Tuning a minibinder against a plasmid stabilization protein

The target was a plasmid stabilization protein from the Bacteroidota/Chlorobiota group.

Target sequence: MYSIEVKKSALKELAQITLPYSRKIVEAIDNLATNPRPEGVKKLKGEEAFRIRVADYRIIYTIEDVIKIVEVQRIRHRKDAYKG

Starting binder sequence: MSAAEEARQIKDEYENKMKEIEKLVGSGLTVEEIREMVGEKGFEMVEALYEVRKKYKIPKFSAVFEDANEAFEKELRKIERLLRRKERRERRQ

Predicted structure:
Amino acid sequence: MYSIEVKKSALKELAQITLPYSRKIVEAIDNLATNPRPEGVKKLKGEEAFRIRVADYRIIYTIEDVIKIVEVQRIRHRKDAYKG
Amino acid sequence: MSAAEEARQIKDEYENKMKEIEKLVGSGLTVEEIREMVGEKGFEMVEALYEVRKKYKIPKFSAVFEDANEAFEKELRKIERLLRRKERRERRQ
């Protein structure tokens, strides 16, 4: 079972999301503790991160298998993922 | 104090702060300024609840967040309605 850590910036993004999506996102994050590579996960090109989809949101996280930590890096709406 | 009691206090503080912000809707502050205050208070509550989870070593991320989501739904709908009314009045002027 992995420990779940969430970056401060991801907490801020979560706080701005409406209740139906926030609940689903939080539940998906919890499930990463027992299965850090769920069905539908994708490894992001060019970085050491993984992505899962929850409704119109992307949860971007890292996995450290040796010490069993999952850290949530970002939570982005599909439309906002492009903005740089 | 228990984790549940700390979470309840954090939620109550958020609700009180939101009621204070509601009183500012009729002030000279812009809708944008009020929305920024609203966002800041939401983030403060979520961060405080995350720290309670760490303090009490609660494994489930969701367990601390249920009150946050409940408080968001309760307070955000109310203030969003007030802000939309303010925007309409400002556009007519």

Nothing here was measured, and every structure and outcome is a computed prediction.

We began with two edits in the binder's third helix, Phe61 to His and Phe72 to Leu. Phe61 lay against the target's Val6, Leu11, Leu14, Val26 and Ile29, with a backbone hydrogen bond to Asp30, while Phe72 only grazed Ala15. Predicted binding strength seemed far lower than for the starting design, our running best. No reliable pose emerged. A polar histidine may have suited that greasy patch poorly, though either edit could have contributed.

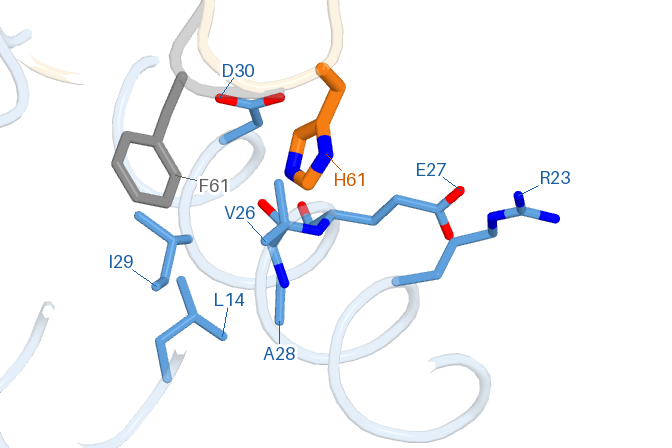
Phe61 to His, overlaid on the earlier pose near the target's Leu14, Val26, Ile29 and Asp30, with the old side chain gray, the new one orange and target residues blue. Each close-up shows one of several predicted models, with close polar atoms joined by dashes; the discussion ignores those that don't recur across predictions.

In the same helix we tried Glu66 to Arg and Asn69 to Asp. Glu66 had no lasting contact, and Asn69 rested on the target's Leu19. We expected binding to be stronger than the running best's, and kept both edits. Asp69 formed a salt bridge with the target's Arg23, though Arg66 put a like charge nearby and the binder's Phe65 lost touch with Leu14. The bridge was a plausible source of the gain, but the edits were not separated.

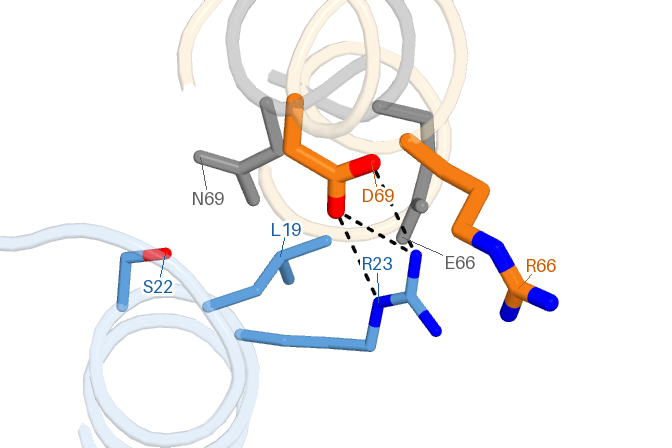
Asn69 to Asp and Glu66 to Arg, beside the target's Leu19, Ser22 and Arg23.

Then came Pro59 to Leu, in the loop before the third helix, where the proline brushed the target's Asp30. This variant probably bound much less strongly, and it had no dependable pose. So faint a contact hardly explained that; perhaps proline's rigid ring had held the loop in shape.

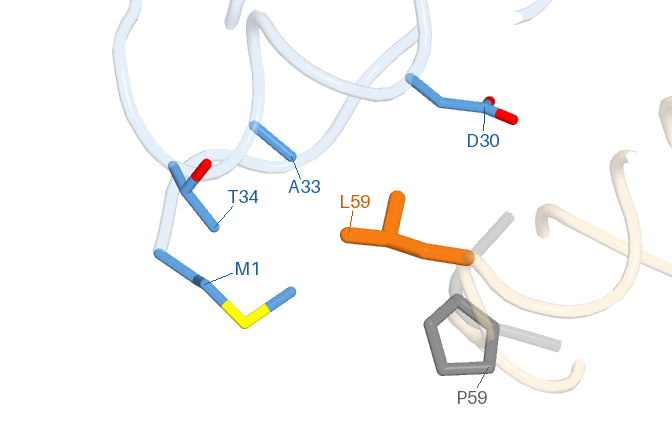
Pro59 to Leu, near the target's Met1, Asp30, Ala33 and Thr34.

In the second helix we changed Tyr50 to Thr. The tyrosine sat against the target's Val6 and Leu11 and hydrogen-bonded to the Val6 backbone. Introduced into the binder, the edit gave a predicted affinity that was badly compromised. Thr50 kept only Leu11, and the binder's Lys60 came away from Asp30. Threonine has a hydroxyl too, but it was probably too short to reach the target's strand.

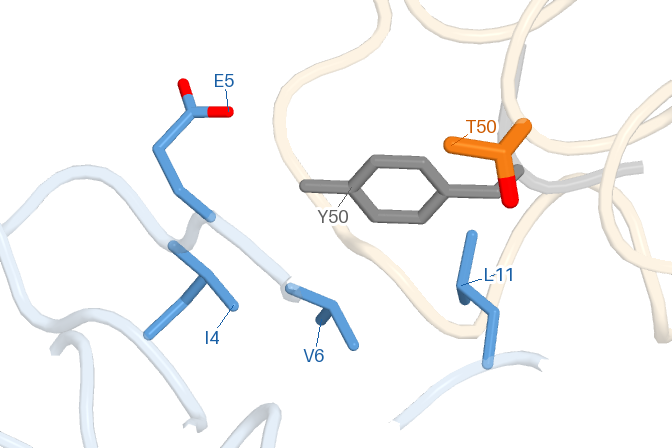
Tyr50 to Thr, with the target's Ile4, Glu5, Val6 and Leu11.

Two turns earlier, we tried Phe43 to Met. The ring covered Lys8, Leu11 and Lys12 on a target helix. Next to the running best, the variant was predicted to bind far worse. Met43 touched only Lys12, which suggested that a slim, flexible chain could not replace a broad ring over the leucine and the lysines' hydrocarbon stems.

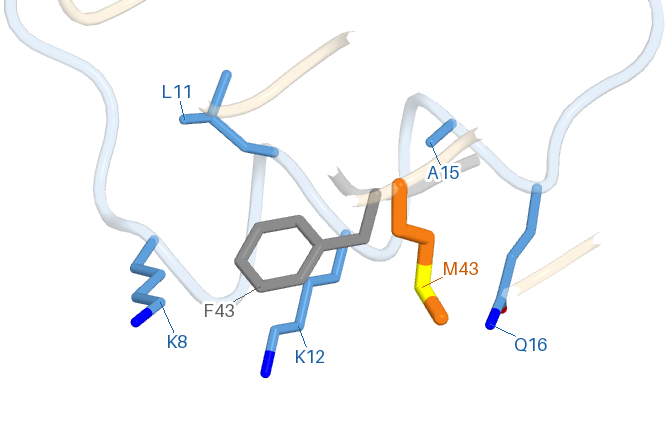
Phe43 to Met, facing the target's Lys8, Leu11 and Lys12.

We next combined Val46 to Met with Ser62 to His. Val46, in the second helix, met the target's Leu11 and Ala15, and Ser62, in the third, hydrogen-bonded to Asp30 through both backbone and side chain. Computed affinity, with the running best as reference, decreased sharply. Met46 added Leu14 and His62 reached Val26, but only the backbone bond from position 62 to Asp30 survived. Crowding or the lost hydroxyl could have been responsible.

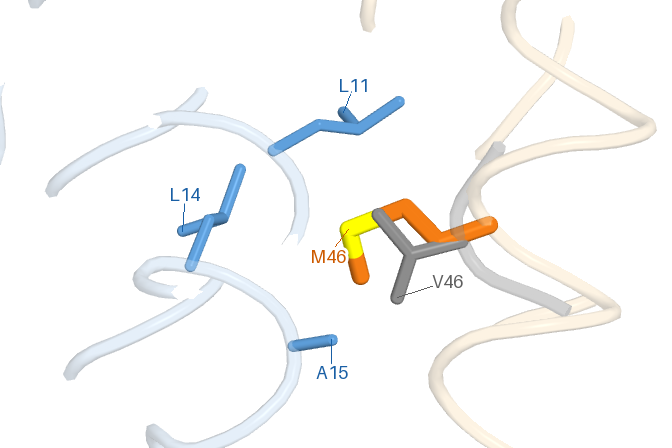
Val46 to Met, against the target's Leu11, Leu14 and Ala15.

We returned to position 61 with Phe61 to Tyr. The ring now lay on the target's Leu14 and Val26, with the backbone still bonded to Asp30. Predicted binding strength seemed far lower than for the running best. The variant found no convincing pose. Just one hydroxyl had been added, so this hydrophobic site apparently lacked the room or a partner for it.

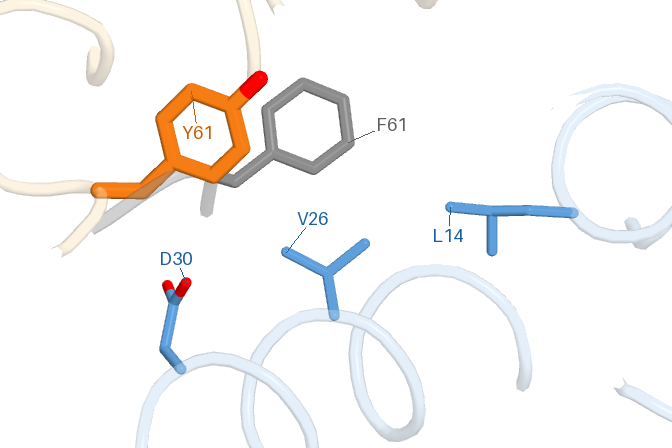
Phe61 to Tyr, near the target's Leu14, Val26 and Asp30.

Another variant paired Phe43 to Met with Glu70 to Leu. Phe43 covered the target's Lys8, Leu11 and Lys12, and Glu70, in the third helix, formed a salt bridge with Arg23. We expected binding to be much weaker than the running best's. Met43 again missed Leu11, and Leu70 merely skimmed Leu19 and Arg23, although the binder's Glu47 gained packing against Lys8. Met43 had been costly alone, so the price of the lost bridge remained unclear.

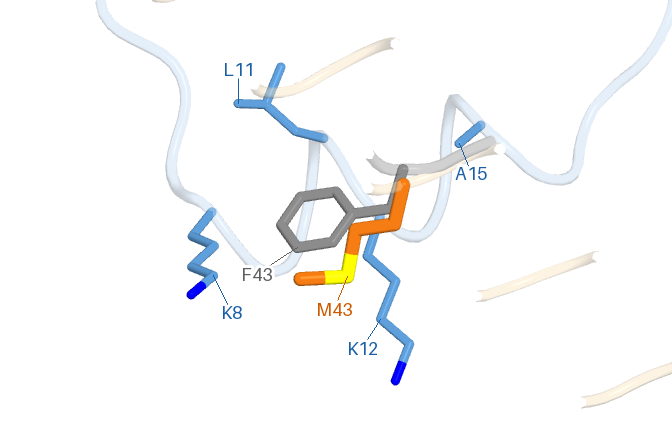
Phe43 to Met, with the target's Lys8, Leu11, Lys12 and Ala15.

We then tried Arg66 to Leu, replacing the positive charge that sat near the target's Arg23. This variant probably bound less strongly. Leu66 made no persistent contact. Removing a repulsion should have helped, so the contacts did not explain the result; an exposed leucine may simply have been a poor fit.

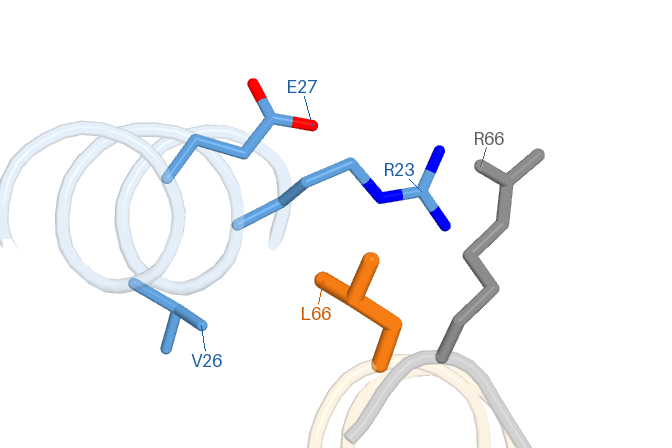
Arg66 to Leu, near the target's Arg23, Val26 and Glu27.

Farther along the third helix came Leu76 to Arg, where the leucine just grazed the target's Thr18. This edit gave an improved predicted affinity and joined the running best. Arg76 touched Thr18 just as lightly, so no new contact accounted for the gain. A charged side chain may have been more comfortable at this edge of the interface.

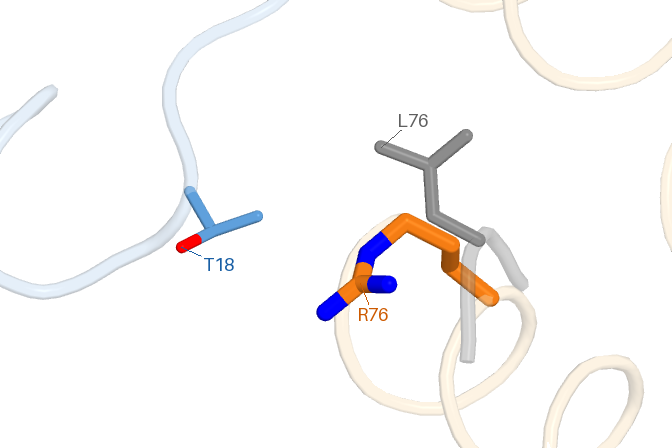
Leu76 to Arg, beside the target's Thr18.

In the second helix we tried Gly42 to Ala. The glycine made only slight contact with the target's Ala15. Next to the running best, the variant was predicted to bind better, and we carried it forward. The new methyl settled against Ala15, while the binder's Gly39 backbone bonded to Gln16 and its Arg76 to the Ala15 backbone. Alanine likely filled a small gap and steadied the helix.

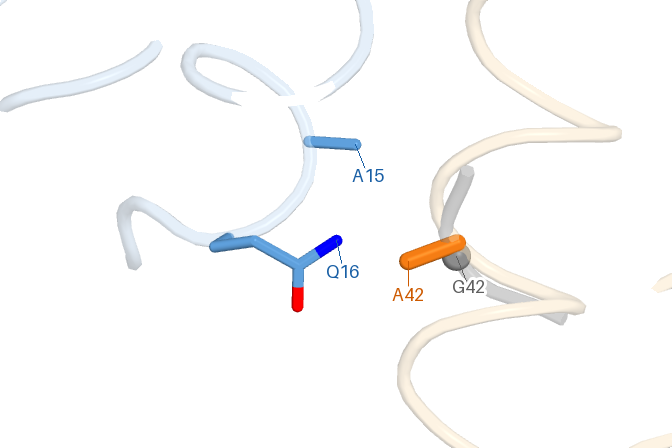
Gly42 to Ala, with the target's Ala15 and Gln16.

Then we combined Phe43 to Met with Phe61 to Glu. Phe43 still lay over the target's Lys8, Leu11 and Lys12, and Phe61 met Leu11 and Val26, with its backbone bond to Asp30. Computed affinity fell far below the running best's. The binder took a different pose, with Met43 on Val6, Leu14 and Val26 and Glu61 holding no stable contact. Losing both rings, and offering a charge to a hydrophobic patch, probably undermined the original arrangement.

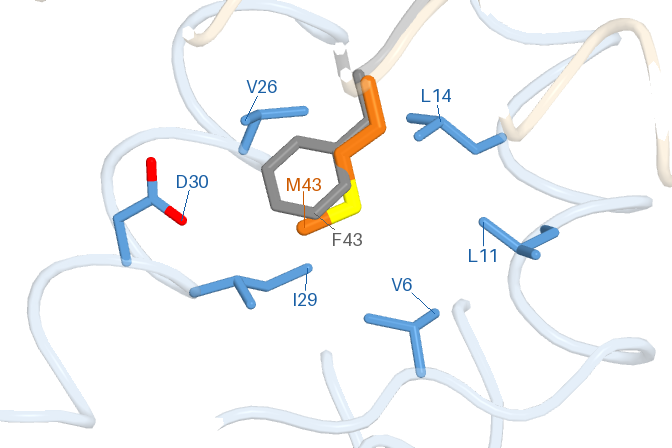
Phe43 to Met, with the old binder overlaid on the new pose, near the target's Val6, Leu14 and Val26.

We also paired Tyr50 to Ser with Arg76 to Glu. Tyr50 hydrogen-bonded to the target's Glu5 and Val6 backbone and leaned on Val6 and Leu11; Arg76 bonded to the Ala15 backbone and rested on Thr18. Predicted binding strength seemed far lower than for the running best. No trustworthy pose appeared. Serine presumably lacked tyrosine's reach, and glutamate could not donate arginine's hydrogen bond, but we could not divide the blame.

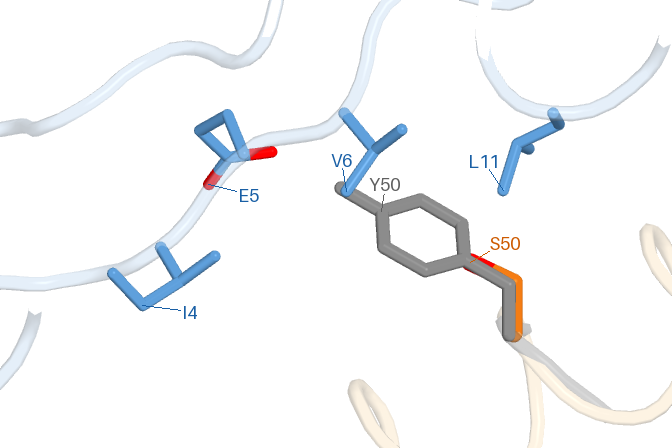
Tyr50 to Ser, overlaid on the earlier pose near the target's Glu5, Val6 and Leu11.

Next were the binder's Thr30 to Ser and Arg53 to Met. Thr30, in a loop, had no regular target contact, and Arg53, in the second helix, hydrogen-bonded to the target's Ile4 backbone. We expected binding to be stronger than the running best's, and retained both edits. Ser30 stayed out of contact and Met53 only brushed Ile4, but the binder's Lys54 took over the backbone bond. Phe65 regained the target's Leu14, and Asp69 traded its Arg23 bridge for a hydrogen bond to Ser22. Meanwhile, Gly39 let go of the target's Gln16, and Phe61 of Leu11. The gain may have come from this resettling, with neither edit isolated.

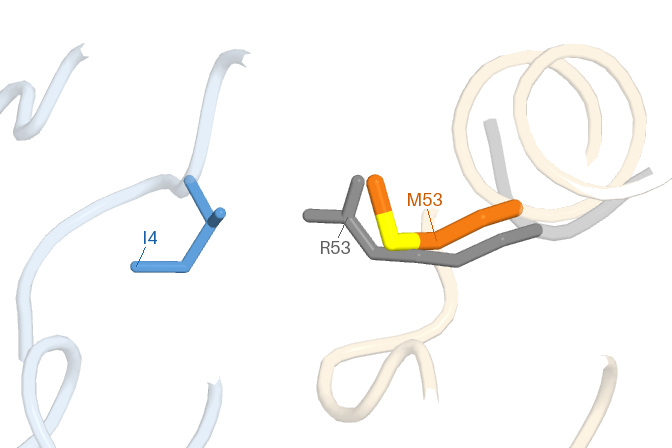
Arg53 to Met, next to the target's Ile4.

We then tried Val46 to Leu, where the valine fitted against the target's Leu11 and Ala15. This variant probably bound much less strongly. Leu46 also reached Leu14, but the binder's Phe65 lost Leu14 and Ser22, and Asp69 lost its bond to Ser22. As may have happened with methionine, the larger side chain seemed to crowd a snug site.

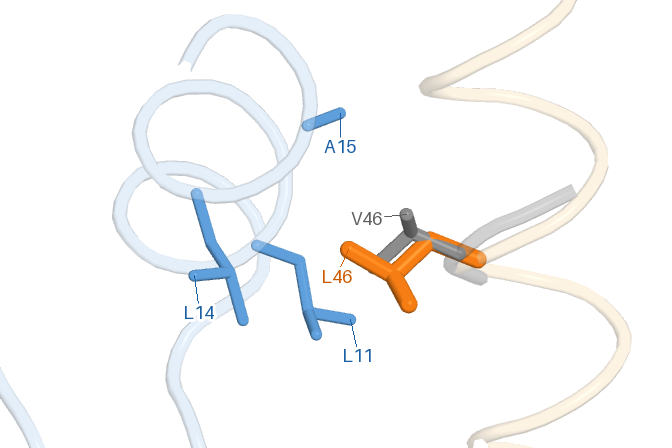
Val46 to Leu, against the target's Leu11, Leu14 and Ala15.

With Tyr50 to His, we replaced the ring that lay on the target's Glu5, Val6 and Leu11 and hydrogen-bonded to Glu5 and the Val6 backbone. The edit left predicted affinity severely compromised. His50 held only Leu11. The binder's Lys54 lost Ile4 and Glu5, and Phe65 lost Leu14, although Gly39 recovered Gln16 and Phe61 recovered Leu11. Like threonine and serine, histidine was probably too short to engage the strand.

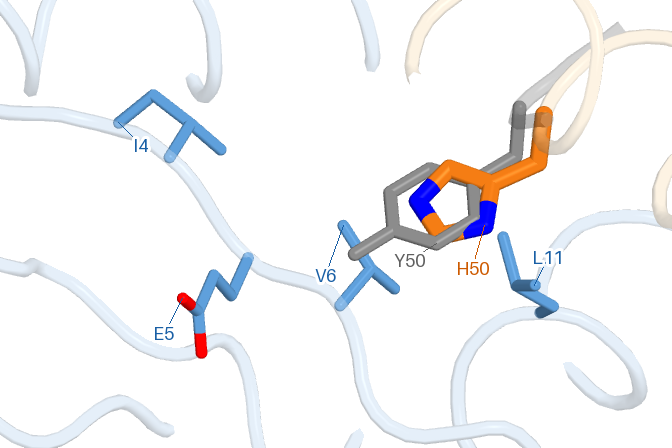
Tyr50 to His, with the target's Ile4, Glu5, Val6 and Leu11.

The overall best design carried Thr30 to Ser, Gly42 to Ala, Arg53 to Met, Glu66 to Arg, Asn69 to Asp and Leu76 to Arg. It was predicted to bind far better than the start, with a confidently modelled interface.

Final binder sequence: MSAAEEARQIKDEYENKMKEIEKLVGSGLSVEEIREMVGEKAFEMVEALYEVMKKYKIPKFSAVFRDADEAFEKERRKIERLLRRKERRERRQ

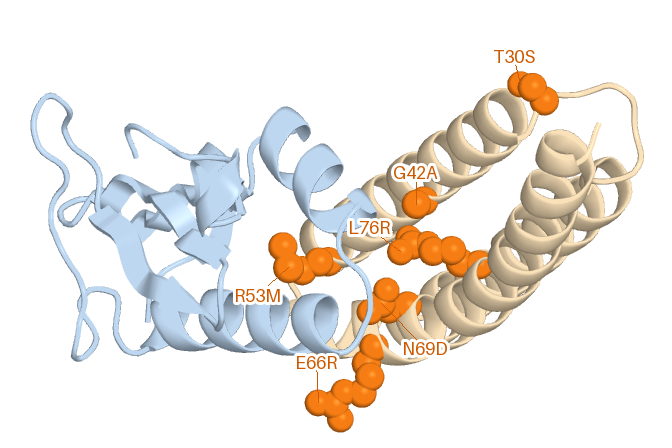
The final complex, with the target pale blue, the binder pale orange and the side chains that differ from the start as orange spheres.

So what did this target want? The predictions favored three aromatic anchors on the binder: Phe43 over the target's Lys8, Leu11 and Lys12, Tyr50 reaching Glu5 and Val6, and Phe61 against Val26. Beside them, they favored compact Ala42 and Val46 facing the target's Ala15, and Pro59 in the loop.

Around that core, the best model placed the binder's Phe65 on the target's Leu14, Ser22 and Val26. Its polar pairs, binder first, included Glu47 with Lys8, Lys54 with Ile4 and Glu5, Ser62 with Asp30, Asp69 with Ser22, Glu70 with Arg23, and Arg76 with the Ala15 backbone, though most were never tested singly. The predictions argued against methionine at binder position 43, extra bulk at 46, shorter side chains at 50, polar groups at 61, and leucine at 59, 66 or 76.